# Editing a minibinder against Arabidopsis guanylate kinase 1

The starting design is a helical, 80-residue minibinder set against the guanylate kinase-like domain of guanylate kinase 1 from Arabidopsis thaliana. Every structure and binding effect here is a model's prediction, not an experimental finding.

Target: EKPIVISGPSGVGKGTLISMLMKEFPSMFGFSVSHTTRSPRSMEMDGVHYHFADKKVMEKEIKDGKFLEFASVHGNLYGTSIESVEAVTDSGKRCILDIDVQGARSVRASSLDAIFIFVCPPSMKELEDRLRARGTETEEQIQKRLRNAEAEIKEGISSGIFGLILYNDNLEECYKKLKNLLG

Starting design: MPPLTRAEVAAALEELFARYRAGEVDLSPRLFRPGGPFRDLFIILYIGFVEDDDLDEEAYARVFDDESNRKLNRILEALA

This is the structural model for those sequences.
Amino acid sequence: EKPIVISGPSGVGKGTLISMLMKEFPSMFGFSVSHTTRSPRSMEMDGVHYHFADKKVMEKEIKDGKFLEFASVHGNLYGTSIESVEAVTDSGKRCILDIDVQGARSVRASSLDAIFIFVCPPSMKELEDRLRARGTETEEQIQKRLRNAEAEIKEGISSGIFGLILYNDNLEECYKKLKNLLG
Amino acid sequence: MPPLTRAEVAAALEELFARYRAGEVDLSPRLFRPGGPFRDLFIILYIGFVEDDDLDEEAYARVFDDESNRKLNRILEALA
């Protein structure tokens, strides 16, 4: 079964769709755990949310060709190792890669034969409404997320990386479409 | 056994992870064994408290169902 690359802007419901899939089909799908060099947040665990790595060690592994994709964000590295994907497929599960559009570009350029899905909100207004409903962010934070999301959506749709665009206007309908796409 | 509200779930998870970070509990065998009770909690953690993909209350209930609630309660009792 082909790995599944899923990308989409923050707040679109991508994580929820993935969680619903893994809850309904726990023996069929596995999540590829990415690497990062940033410190864990209060509710993150090593080997669950990320493999938390030393920067110099990860830089070496990148140079040695052990990563399918990687990026630097605010001085920290993020990436998906070949080993992390293989660990999921070796367990007999279909691997899900939850990565940004730049990571998806790198995976598409690699030898990995995957299905590429971009999850998009129905409108920027809808995305804004979802982000504001969380109630935990300042106006500056929200505006930054919206600008980043707009840029990511533009690239996700126009780049040719994603053969499948999934609009999340209704969670249950979107999830049904996701299941149909995965077959 | 009364179900935890969304706020009670958030508080319980914050406390559980604080104990994990302090080295007071080992969550790895409990969280990630195949078929283990924390897989549903990982889903909730991914959606509600770690990832920025928030949902309304109906979507939350779809992901964190009664079975997930009971599993969390049992783990909290075991670690009390």

The binder's first two helices gather hydrophobic side chains around target Met43 and Met45. An acidic loop after helix 3 reaches target Arg134 and the target backbone from Gly11 to Gly15. Further along, binder Arg62 pairs with target Glu172, and binder Asp65 with target Lys23.

Each variant is made from the parent, the best design so far. Residues belong to the binder unless marked as the target's.

## Lysine in place of Glu51, methionine in place of Leu55

Glu51, in helix 3, has no lasting contact, while loop residue Leu55 rests on target Thr16.

Q: Is this variant predicted to bind worse than the starting design?

A: No, better, and it becomes the parent. Met55 keeps the contact, Lys51 grazes target Tyr50, and Ile44 now meets target Ser19. Reversing a charge beside the acidic loop may help, but neither edit can be credited alone.

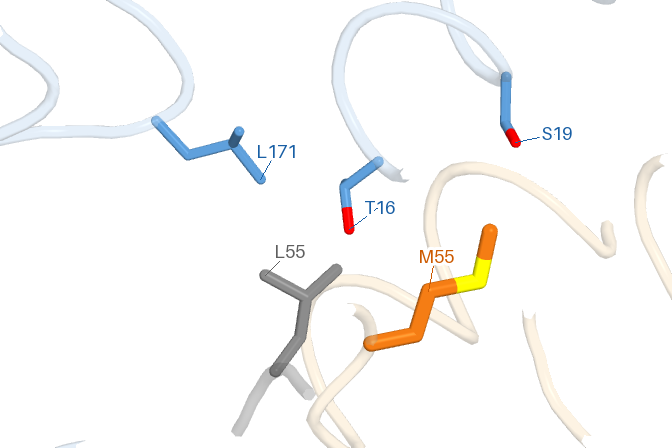
Methionine (new, orange) in place of Leu55 (old, gray), with target Thr16, Ser19 and Leu171 (blue). Dashes in these pictures mark polar contacts in a single prediction; only those that persist from model to model count as bonds in the text.

## Methionine in place of Phe32, tyrosine in place of Ile44

Phe32, in helix 2, lies against target Met45 and Val48. Ile44, in helix 3, touches target Ser19 and Lys23.

Q: What affinity change is expected?

A: None to speak of, so the parent stays. Met32 keeps both partners, while Tyr44 trades target Ser19 for packing and a backbone hydrogen bond at target Met22, perhaps an even exchange.

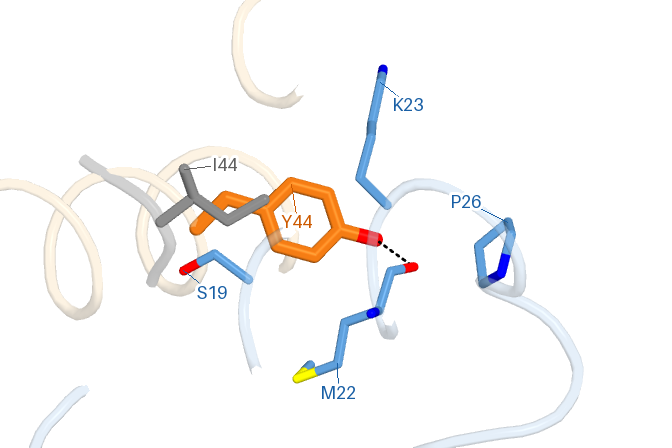
Tyrosine in place of Ile44, with target Ser19, Met22 and Lys23.

## Leucine in place of Phe32

This edit replaces the ring that meets target Met45 and Val48.

Q: True or false: leucine boosts predicted affinity.

A: False; it stays level, and the edit is dropped. Leucine reaches the same pair, suggesting that the patch does not need an aromatic ring.

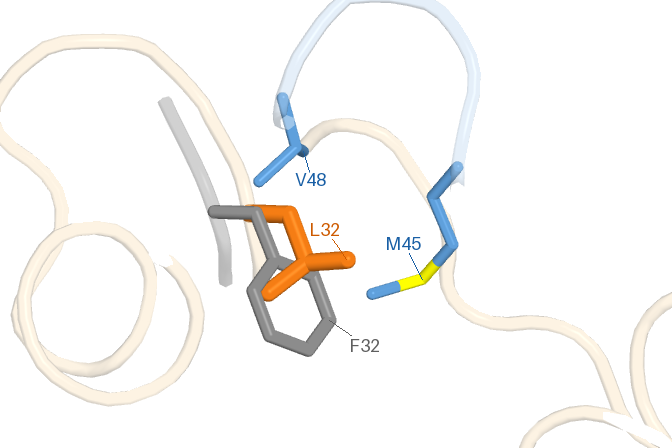
Leucine in place of Phe32, with target Met45 and Val48.

## Tyrosine in place of Gly35, asparagine in place of Tyr46

Loop residue Gly35 brushes target Lys93. Tyr46, in helix 3, lies against target Glu44 and His49, hydrogen-bonding to the glutamate.

Q: Do these edits weaken or strengthen modelled binding?

A: They weaken it greatly and are discarded. The binder cannot be placed reliably, so its contacts are unknown. Losing the tyrosine ring, losing glycine's flexibility, or both could be responsible.

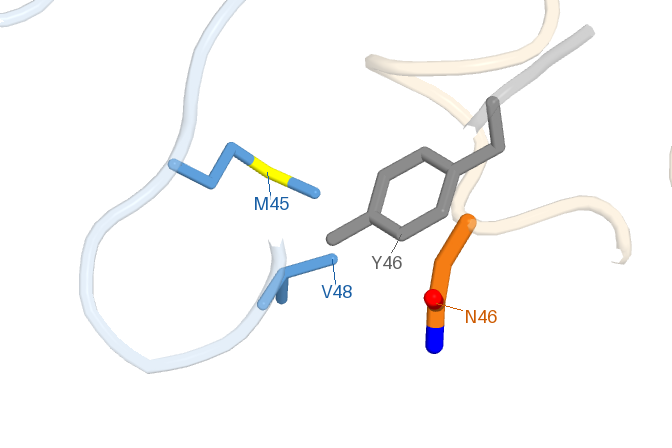
Asparagine in place of Tyr46, with target Met45 and Val48 and the old binder overlaid on the new pose.

## Asparagine in place of Asp40

Asp40, in helix 3, sits against target Met22.

Q: Is the variant predicted to bind worse than the parent?

A: No, slightly better, and Asn40 carries forward. The contacts are unchanged, but a neutral amide may suit the nonpolar methionine better than a charge does.

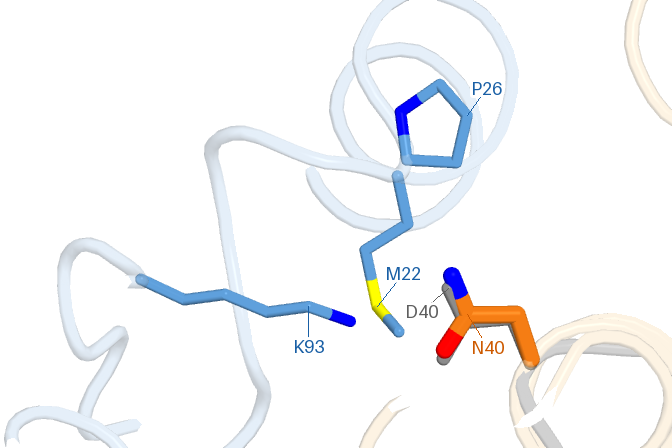
Asparagine in place of Asp40, with target Met22, Pro26 and Lys93.

## Phenylalanine in place of Met55

Met55 leans on target Thr16 from the loop.

Q: What is the expected change in affinity?

A: Essentially none, and methionine stays. The ring only skims target Thr16 and Ser19, so its bulk seems to add little.

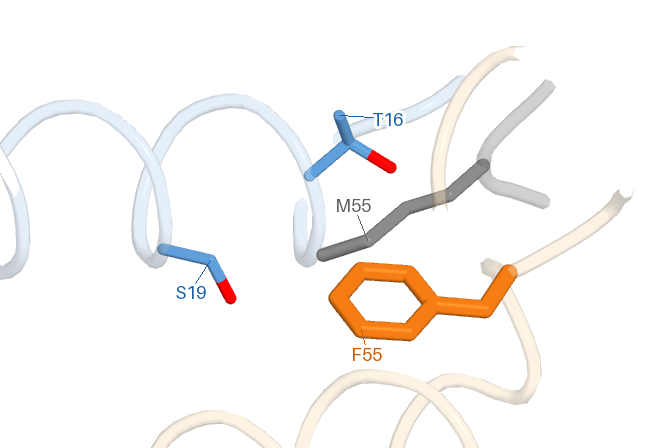
Phenylalanine in place of Met55, with target Thr16 and Ser19.

## Leucine in place of Phe32, alongside Asn40

Phe32 still covers target Met45 and Val48, now in a parent carrying Asn40.

Q: True or false: leucine raises computed affinity here.

A: True, slightly, and Leu32 is kept. Its partners are unchanged, so the contacts do not explain the gain. Given the earlier level result, any preference is probably small.

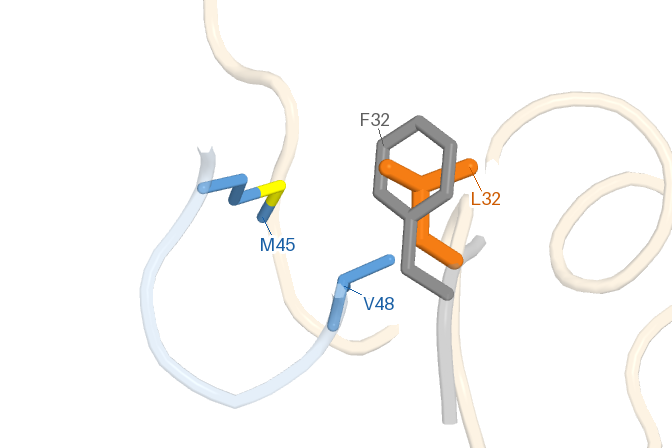
Leucine in place of Phe32, with target Met45 and Val48.

## Tryptophan in place of Leu32, asparagine in place of Ile44

Leu32 touches target Met45 and Val48, while Ile44 spans target Ser19, Met22 and Lys23.

Q: Does this pair weaken or strengthen predicted binding?

A: It weakens it, and the parent stands. Trp32 keeps both partners, but Asn44 holds only target Ser19, now with a hydrogen bond. Lost hydrophobic coverage is a plausible cause, though tryptophan's size may contribute.

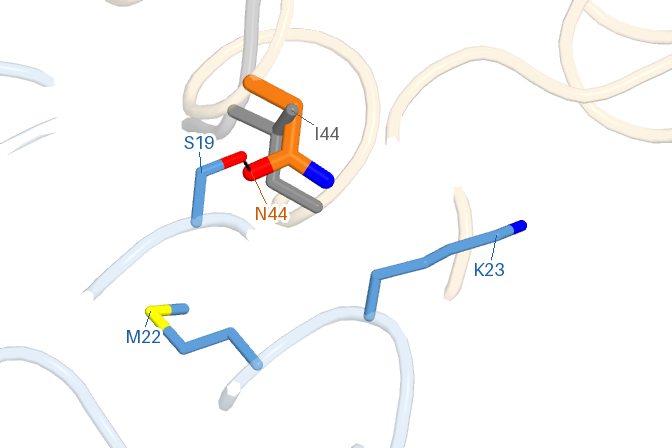
Asparagine in place of Ile44, with target Ser19, Met22 and Lys23.

## Glutamate in place of Arg21, glycine in place of Asp53

Arg21, in helix 1, hydrogen-bonds to the backbone of target Ser42. Loop residue Asp53 forms a salt bridge with target Arg134.

Q: Is this variant a worse binder in the model?

A: No, about the same, and it is not adopted. Both interactions dwindle to glancing contact, suggesting that neither is essential.

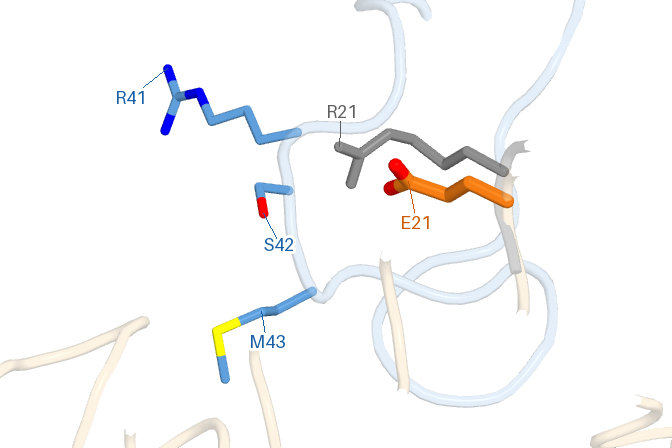
Glutamate in place of Arg21, with target Arg41, Ser42 and Met43.

## Phenylalanine in place of Met55, alongside Leu32

In the parent carrying Leu32, Met55 still rests on target Thr16.

Q: How is affinity expected to change?

A: Hardly at all, so the parent remains. Phe55 grazes target Thr16, Ser19 and Arg134, apparently without finding a snug fit.

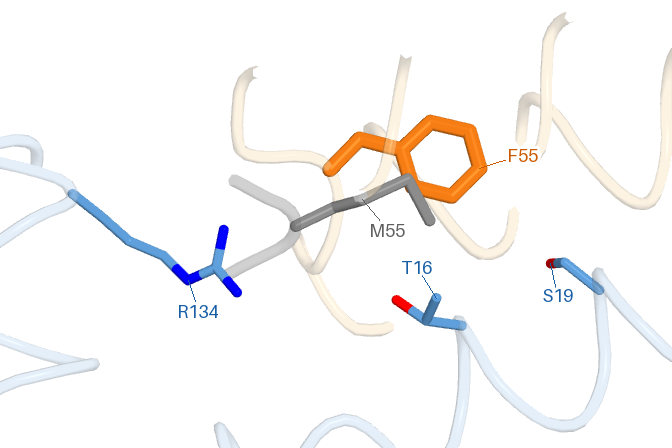
Phenylalanine in place of Met55, with target Thr16, Ser19 and Arg134.

## Glycine in place of Asp53, arginine in place of Lys71

Asp53 pairs with target Arg134. Lys71, in helix 5, has no regular partner on the target.

Q: True or false: these edits lift predicted affinity.

A: False; it holds level, and neither is kept. Arg71 stays unengaged and Gly53 loses the salt bridge, but Asp52 and Asp54 now pair with target Arg134, which may compensate.

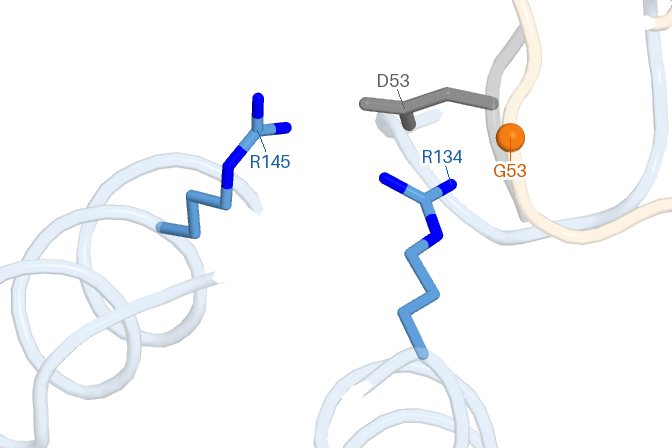
Glycine in place of Asp53, with target Arg134 and Arg145.

## Arginine in place of Lys51, glutamate in place of Asp65

In this parent, Lys51 forms a salt bridge with target Asp98, as loop residue Asp65 does with target Lys23.

Q: Do the edits weaken or strengthen computed binding?

A: They weaken it and are dropped. Both bridges survive, but Arg51 approaches the positive target Lys14, and Glu67 loses its bridge to target Lys23. Either change could explain the cost.

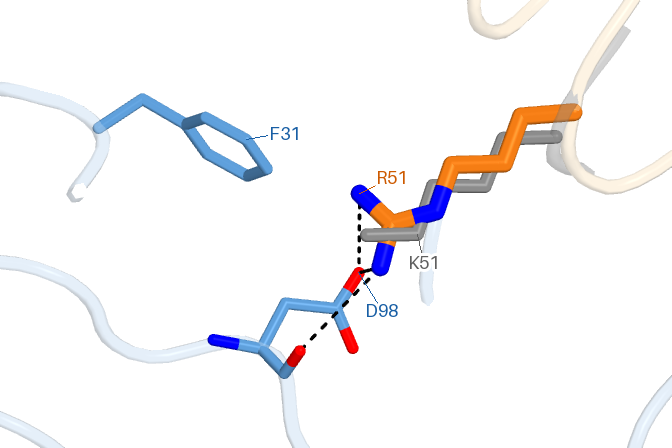
Arginine in place of Lys51, with target Phe31 and Asp98.

## Tryptophan in place of both Leu32 and Asp53

Leu32 sits on target Met45 and Val48, and Asp53 pairs with target Arg134.

Q: Is the variant predicted to bind worse than the parent?

A: Yes, far worse, and it is set aside. Trp32 loses target Val48. Trp53 gives up the salt bridge for a backbone hydrogen bond and packing along target Arg134, Thr136 and Glu137. Glycine is tolerated at 53, so bulk at either site seems a likelier cause than lost charge.

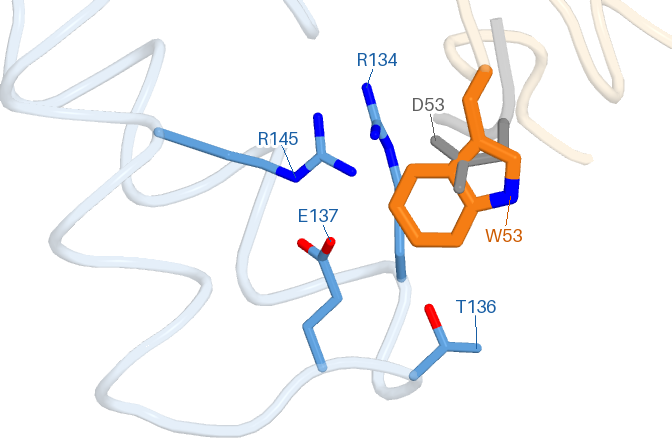
Tryptophan in place of Asp53, with target Arg134, Thr136 and Glu137.

## Valine in place of Phe17, tyrosine in place of Asp52

Phe17, in helix 1, contacts target Met43, Met45 and His49. Loop residue Asp52 hydrogen-bonds to the backbone of target Gly15.

Q: What is the expected affinity change?

A: A decrease, so the parent stays. Tyr52 hydrogen-bonds to target Lys14 and Asp98 instead of the backbone. Val17 no longer reaches target His49, and Tyr20 loses target Met45. Thinner packing along helix 1 or the lost backbone bond may outweigh the new contacts.

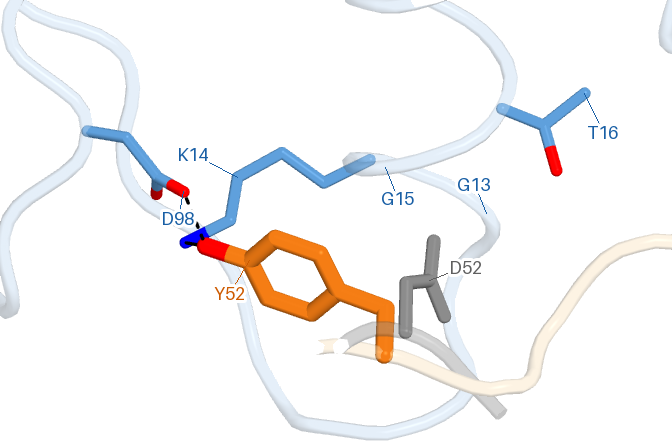
Tyrosine in place of Asp52, with target Lys14, Gly15 and Asp98.

## Phenylalanine in place of Met55, glutamate in place of Ala61

Met55 touches target Thr16, while Ala61, in helix 4, makes no consistent contact.

Q: True or false: this pair boosts modelled affinity.

A: False; it stays level, and neither edit is retained. Phe55 just brushes target Thr16 and Glu61 finds no partner, which probably explains the indifference.

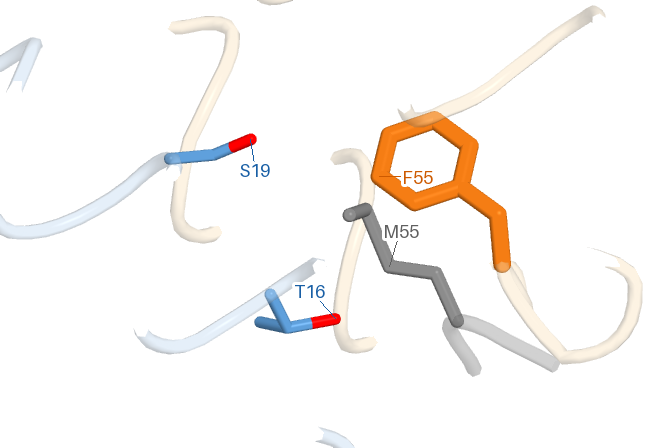
Phenylalanine in place of Met55, with target Thr16 and Ser19.

## Isoleucine in place of Val63

Val63, in helix 4, nestles against target Ser19 and Met20.

Q: Does isoleucine weaken or strengthen predicted binding?

A: Neither, and valine stays. Ile63 also reaches target Thr16, but that small addition seems to matter little.

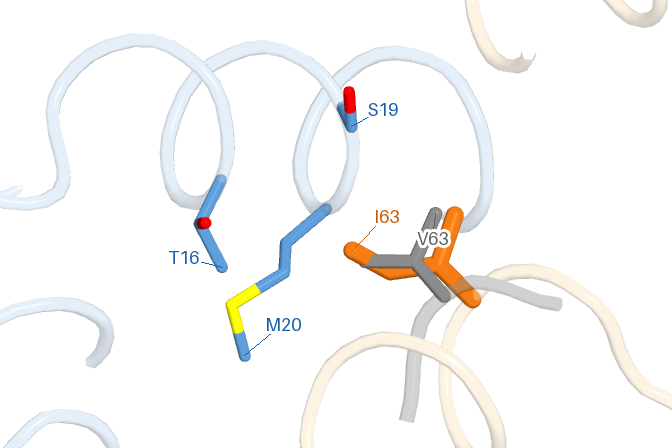
Isoleucine in place of Val63, with target Thr16, Ser19 and Met20.

## Serine in place of Gly36, glutamate in place of Arg74

Neither Gly36, in the loop after helix 2, nor Arg74, in helix 5, stays in contact with the target.

Q: Is this variant predicted to bind worse than the parent?

A: No, better, and both edits are kept. Neither new residue engages the target, though Leu31 takes over target Val48 from Leu32. The contacts offer no clear explanation; altered loop shape or overall charge might contribute.

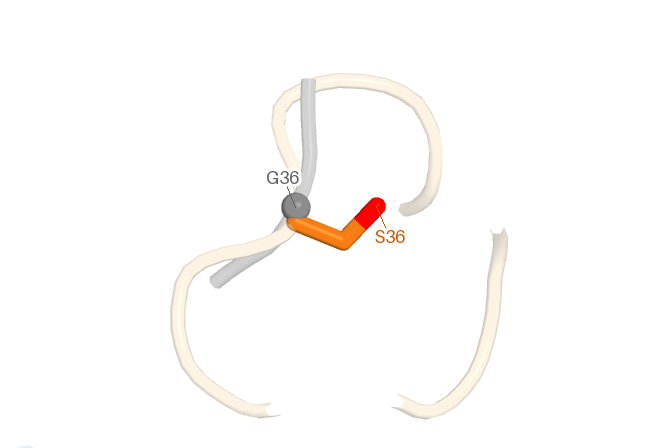
Serine in place of Gly36, with no target residue near enough to draw.

## What this target wants from a binder

The best design carries Leu32, Ser36, Asn40, Lys51, Met55 and Glu74. It is predicted to bind far better than the starting design, with moderate confidence in the modelled interface.

Final design: MPPLTRAEVAAALEELFARYRAGEVDLSPRLLRPGSPFRNLFIILYIGFVKDDDMDEEAYARVFDDESNRKLNEILEALA

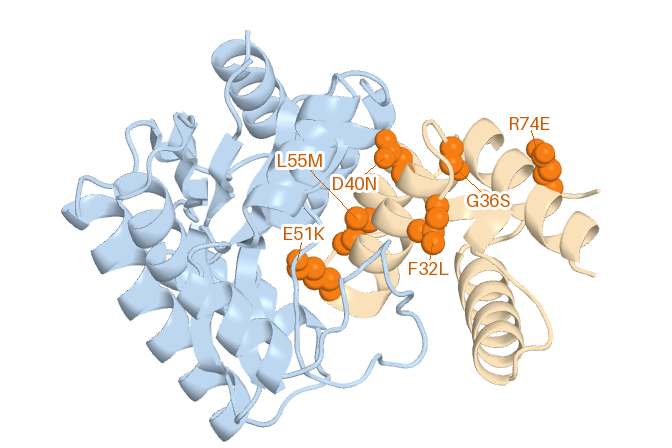
The final complex, with the target pale blue, the binder pale orange and the changed side chains as orange spheres.

The predictions favor hydrophobic cover over two patches. Leu13, Phe17, Tyr20, Leu27, Leu31, Leu32 and Val50 surround target Met43 and Met45, with Tyr46 bonded to target Glu44 nearby. Ile43, Ile44 and Val63 cover the target helix from Ser19 to Lys23, where a neutral residue at binder position 40 is slightly preferred.

Around these patches, the favored design pairs Lys51 with target Asp98, Asp65 with target Lys23, and its acidic loop with target Gly15 and Arg134. Position 32 suits a medium-sized hydrophobic side chain, while 55 and 63 accept slightly larger ones without benefit.

Every predicted loss comes from paired edits, so individual blame is uncertain. With that caveat, the predictions favor avoiding tryptophan at 32 and 53, tyrosine at 35 and 52, asparagine at 44 and 46, valine at 17, and longer charged side chains at 51 and 65.